Client: The target is a beta-lactamase domain protein from Leptospira: MKKEFQSISQNELNQALKEKIEVSELSEIPVISFSGDTKIEYVLEHEDVANSSILFIECTYIDNERNVAQAREWGHTHLDEILNNLSSFKNEKIVLIHFSKRYSVSYIREVLDKRIPKEERHRFHPFLP

The starting nanobody, numbered sequentially along its chain, is: QVQLQESGGGLVQPGSSLRLSCAASGFTFRDYMMAWVRQAPGKGPEWVSSILPDPDLSWYATSVKGRFSISRDNPSKTLYLQMNSLRPEDSAVYYCARLKIGRGGIILDYRGQGTQVTVSS

Predicted structure:
């Protein structure tokens, strides 16, 4: 849906831009997709998501302290779920978002460097604070 | 208080280059994805380019790909847009924007006052 931005306040402009960005990025440009749902099945069941050029996907837990079963119980995605299904992800770039705040930046980088296959590492971009 | 201050706009001829800057304050700049958005008179806002907090991934609207380059310097809290091969249709107010990841996509939560770019022969 198109929105008009004439003669509006800063708050109204920010809201309109937010709505346009969300609609445009998801529906009109197959370059970018989001896994807004925390379940890995969203990507596996939707070819347009699995084939987008850039995928933003939740990756809350990354180690054995919080395993896949625990992550799913809490409504979150585990790194193992992504890696075990990597052949289904056709994306050129995969941005990992919403890491648990329990992890330090250096720890996240260390685990990703260790666990992501060397030949696939160029596709992964952690969204870190 | 989040503040974004754009600069570097101006009046130039077609084919010229300009470099826009955006000085950020009031938040931890290195934690945020940033963007440039532009708005021509009488038109809706148009997304131009975005960059991750760690600048190893950036991407562009089709209309500017290959001509514009987004970059950031996290220590100086500054966002840049290098604009090459400027065309009259690039004329707009250019806004620096802070983005966050929302439930269903990318959300713009702050923008600056903008800097005017006018490309005219």

Consultant: All structures and outcomes here come from comparing computed predictions, and none is measured.

Client: What does I106M+L108V do in CDR3?

Consultant: Predicted binding is weaker. In the starting design, binder Ile106 rests against target Phe34, and binder Leu108 against target Asn14 and Leu17. The variant cannot be placed reliably. Flexible methionine or shorter valine may fit these surfaces less well, but their effects cannot be separated. The start remains our template.

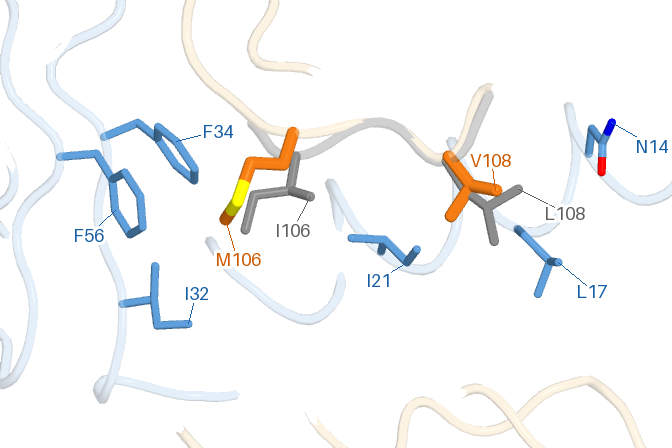
I106M+L108V is overlaid on the template's pose, with old side chains gray, new ones orange and target residues, including Asn14, Leu17 and Phe34, blue. The close-ups each come from a single predicted structure, whose polar contacts are dashed; the text follows the consensus of the predictions, so the two can differ.

Client: And I101G, in the same loop?

Consultant: The calculation disfavors it. Binder Ile101 sits among target Phe34, Phe56, Ile97 and Phe127. Glycine has no side chain to cover this hydrophobic patch, which probably explains why no dependable pose emerges.

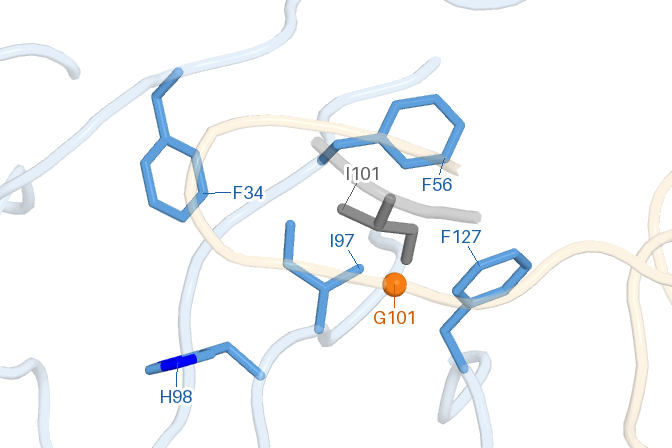
I101G is shown with target Phe34, Phe56, Ile97 and Phe127.

Client: How about R103H+G105K, also in CDR3?

Consultant: Predicted binding is much stronger, and this design becomes the template. Binder Arg103 and Gly105 only graze target Gly36 and Phe34, respectively. His103 finds no consistent partner, but Lys105 lies against target Glu22, where its positive charge may suit the acidic side chain.

The nanobody also repositions: its Trp47 meets target Leu26, its Leu99 meets target Val23, and its Ile106 forms a backbone-to-backbone hydrogen bond with that valine. The gain may owe much to this new seating, though neither substitution can take the credit alone.

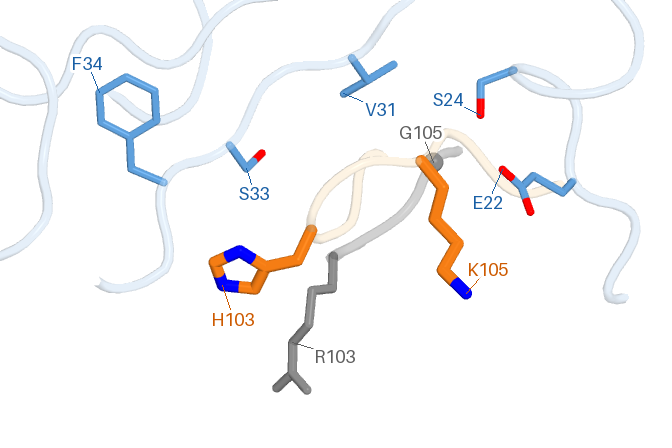
R103H+G105K is shown with target Glu22, Ser33 and Phe34.

Client: What happens with P55Y+I106Y, spanning CDR2 and CDR3?

Consultant: It is strongly disfavored by the calculation. Binder Pro55 has no stable target contact, whereas Ile106 hydrogen-bonds through its backbone to target Val23 and Ser24 and nestles against them, Val31 and Phe56. The variant has no reliable pose. Tyrosine may be too bulky for that niche, although losing proline could also loosen CDR2.

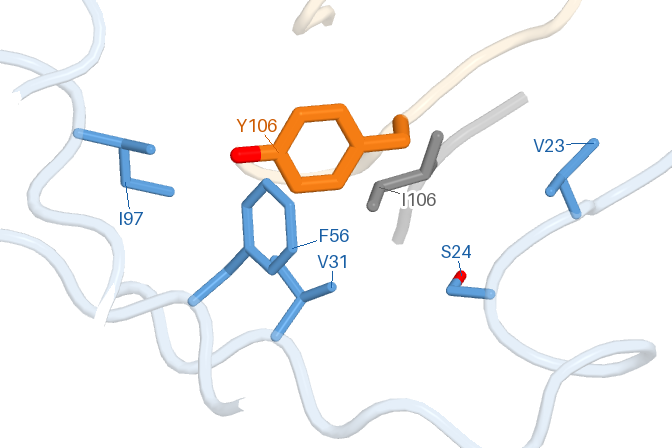
I106Y is overlaid on the template's pose beside target Val23, Ser24, Val31 and Phe56.

Client: And D56S in CDR2?

Consultant: The calculation favors it, so it joins the template. Binder Asp56 has no steady partner, while Ser56 hydrogen-bonds to target His125, and binder Leu52 gains contact with the same histidine. A small, neutral hydroxyl seems to suit this spot better than a carboxylate.

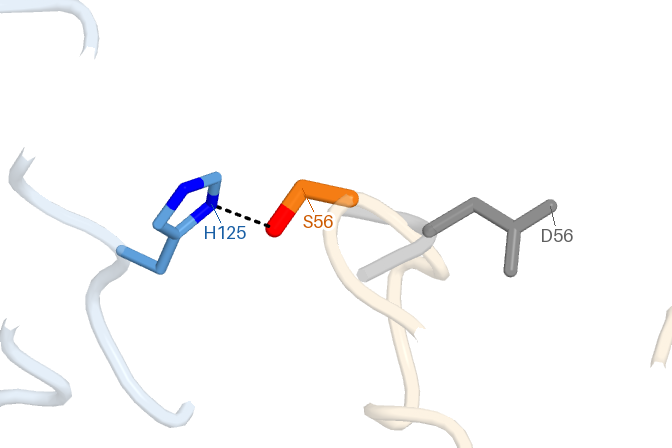
D56S is shown with target His125.

Client: What about nearby P53H?

Consultant: Predicted binding is much weaker. Binder Pro53 leans on target Phe127. Histidine keeps that contact and adds target Leu128, hydrogen-bonding to its backbone, but the pose moves and binder Asp54 loses its salt bridge to target Arg109. Proline's rigidity may hold the loop where that charge pair can form.

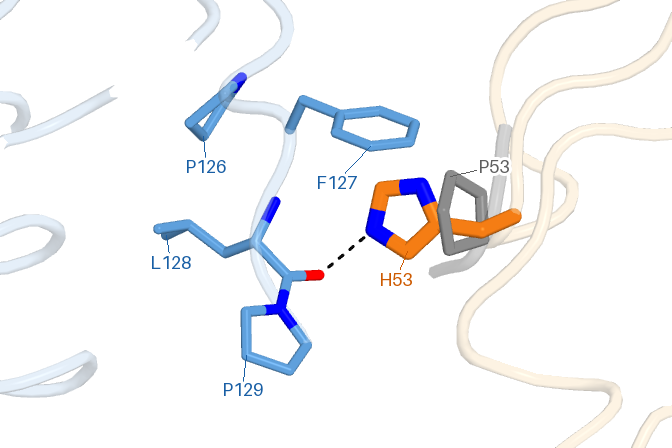
P53H is shown with target Phe127 and Leu128.

Client: How does S50G+I107Y fare?

Consultant: The calculation heavily disfavors it. In the template, CDR2 Ser50 brushes target Val23 and CDR3 Ile107 lies against target Glu22. Neither replacement holds a contact, and the nanobody shifts, parting its Leu52 from target His125. Either glycine's flexibility or tyrosine's bulk could be responsible.

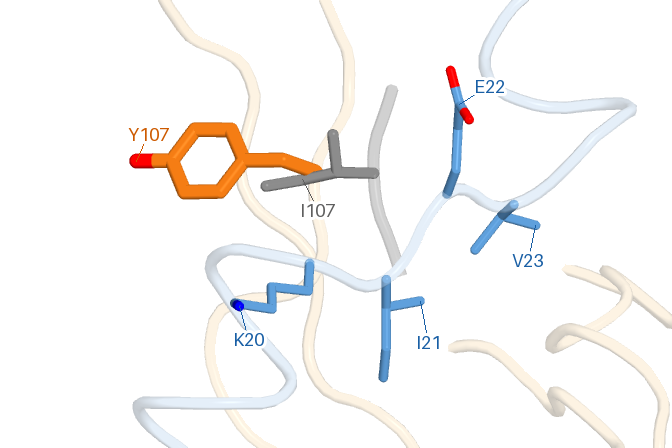
I107Y is shown with target Ile21, Glu22 and Val23.

Client: And D54G+I106N?

Consultant: This design has far weaker predicted binding, with no trustworthy placement. Glycine removes the binder charge that pairs with target Arg109, while asparagine puts a polar amide where binder Ile106 meets target Val23, Val31 and Phe56. Both are plausible costs.

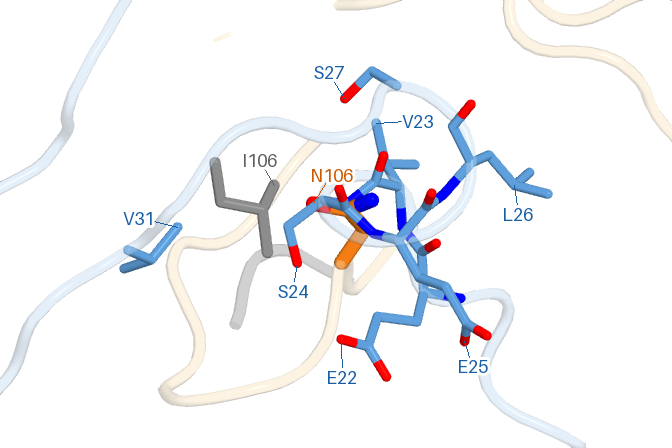
I106N is overlaid on the template's pose beside target Val23, Ser24 and Val31.

Client: What does H103Q+G104Y do in CDR3?

Consultant: Predicted binding is essentially unchanged, so the template stays. Binder His103 rests on target Ser33 in the template, and Gln103 makes a backbone-to-backbone hydrogen bond there instead. Binder Tyr104, like glycine, only skims target Val31 and Ser33. The pose adjusts and binder Leu108 leaves target Ile21, so gains and losses may cancel.

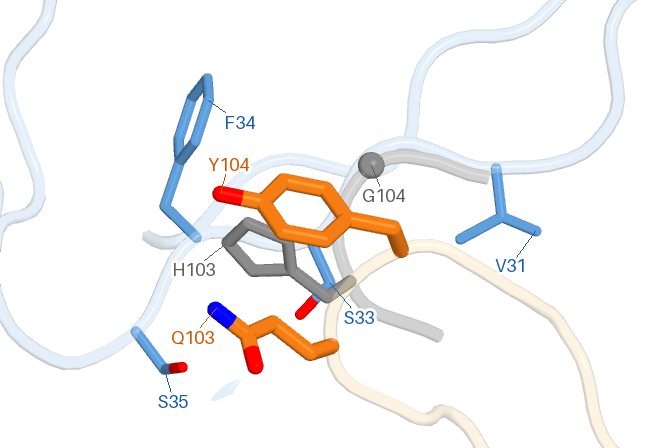
H103Q+G104Y is shown with target Val31 and Ser33.

Client: What about D31W+D54L, across CDR1 and CDR2?

Consultant: It is sharply disfavored by the calculation. Binder Asp31 hardly reaches target Phe127 and Pro129, while Asp54 pairs with target Arg109. Leucine cannot form that salt bridge, a likely cost, but without a credible pose the large tryptophan cannot be ruled out.

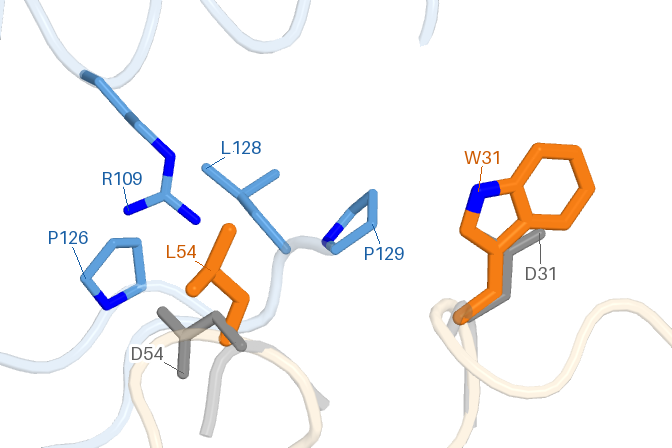
D31W+D54L is overlaid on the template's pose beside target Arg109 and Pro129.

Client: And L57I+G104R?

Consultant: Predicted binding becomes much weaker. In CDR2, Ile57 keeps leucine's contacts with target Lys93 and His125. Binder Arg104 lightly touches target Val31 and Ser33, as glycine does, plus Ser24, Thr38 and Tyr42. However, the nanobody moves: its Leu52 and Ser56 lose target His125, and its Asp54 loses target Arg109. That disruption of CDR2 probably matters most, whichever substitution causes it.

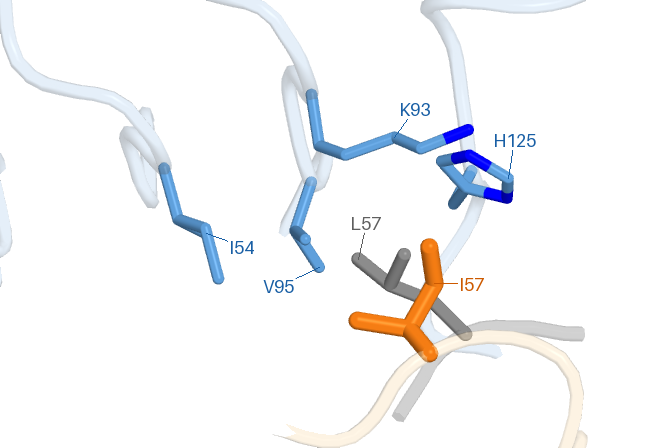
L57I is shown with target Lys93 and His125.

Client: How about L52D in CDR2?

Consultant: The calculation strongly disfavors it. Binder Leu52 is tucked among target Phe56, Val95, His125 and Phe127, and the aspartate variant finds no convincing pose. Burying a charge in such largely nonpolar surroundings is probably costly.

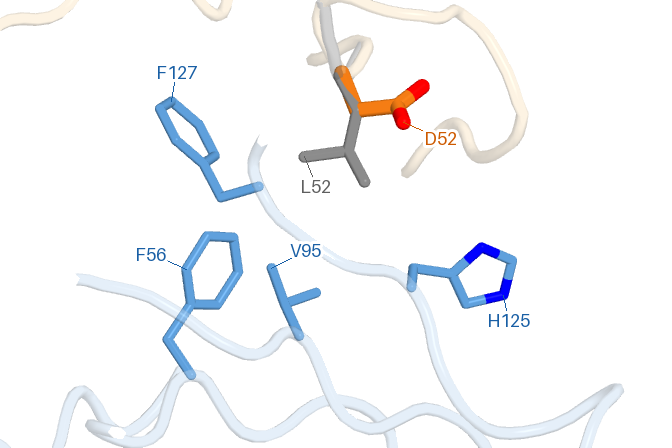
L52D is overlaid on the template's pose beside target Phe56, Val95, His125 and Phe127.

Client: What comes of S56A+L57Y?

Consultant: Far weaker binding is predicted. Alanine lacks the hydroxyl with which binder Ser56 can bond to target His125, and tyrosine may crowd the space binder Leu57 occupies beside target Lys93 and His125. The variant's placement is uncertain, so both explanations are tentative.

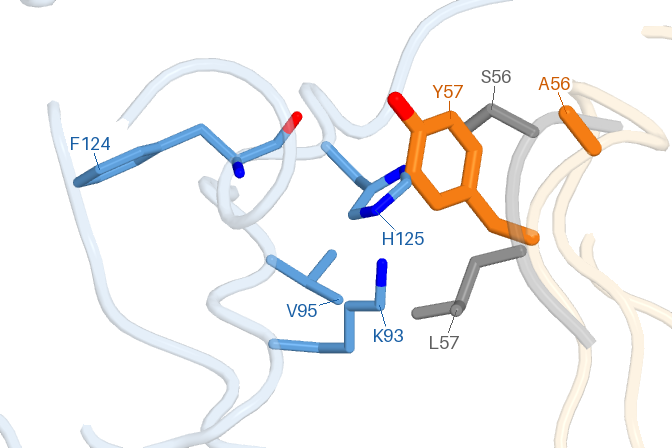
S56A+L57Y is overlaid on the template's pose beside target Lys93 and His125.

Client: And G104T by itself?

Consultant: Predicted binding stays about level, and the template is kept. Binder Gly104 grazes target Val31 and Ser33; after a shift in pose, threonine grazes only Val31. This position appears to contribute little directly.

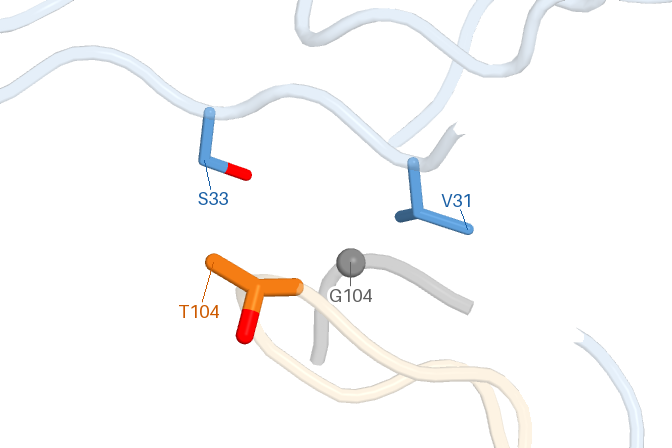
G104T is shown with target Val31 and Ser33.

Client: What about D54S+L57I?

Consultant: The calculation disfavors the pair. Binder Ser54 trades the salt bridge to target Arg109 for faint contact with target Leu128 and Pro129. Binder Ile57 still meets target Lys93 and His125, but the pose changes and binder Leu52 loses that histidine. The missing charge pair is a likely cost, though isoleucine's different branching may contribute.

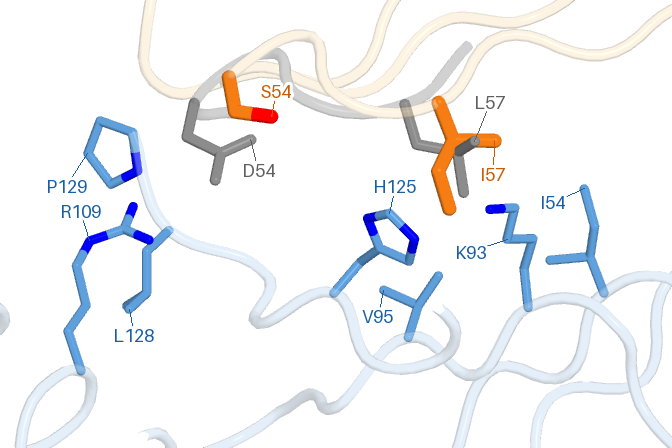
D54S+L57I is shown with target Lys93, Arg109, His125, Leu128 and Pro129.

Client: Which design is best overall?

Consultant: The one carrying D56S+R103H+G105K, which has a confidently modelled interface and much stronger predicted binding than the start: QVQLQESGGGLVQPGSSLRLSCAASGFTFRDYMMAWVRQAPGKGPEWVSSILPDPSLSWYATSVKGRFSISRDNPSKTLYLQMNSLRPEDSAVYYCARLKIGHGKIILDYRGQGTQVTVSS

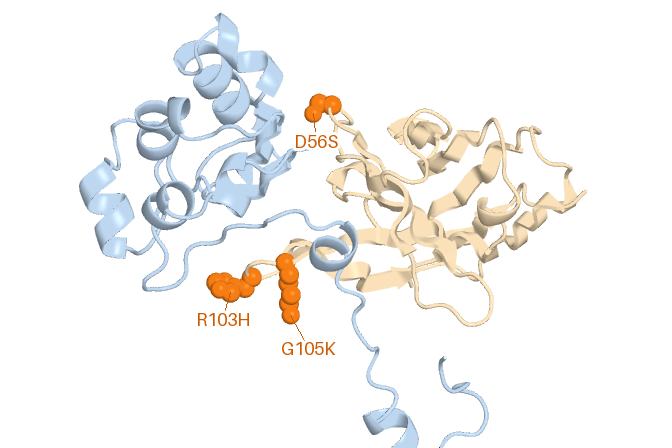
The whole complex shows the target in pale blue and the binder in pale orange, with the D56S+R103H+G105K side chains as orange spheres.

Client: So what does this target want from a binder?

Consultant: The predictions favor hydrophobic side chains over the patch around target Phe56 and Phe127. Binder Leu52 and Ile101 have the clearest support, and Met33 and Trp59 also cover it in the model.

Beside that patch, they favor a CDR2 with rigid Pro53, acidic Asp54 facing target Arg109, and small, polar Ser56 and aliphatic Leu57 at target His125. In CDR3, they favor His103 and Lys105 together, with aliphatic Ile106 bonded through its backbone to target Val23 and Ser24. The evidence for binder positions 54, 57, 103, 105 and 106 comes only from paired substitutions.

Binder position 104 tolerates threonine, or tyrosine alongside Gln103, without predicted gain. The calculation argues against stripping or charging the binder's hydrophobic contacts, and against new contacts that come at the expense of CDR2's hold on target Arg109 and His125.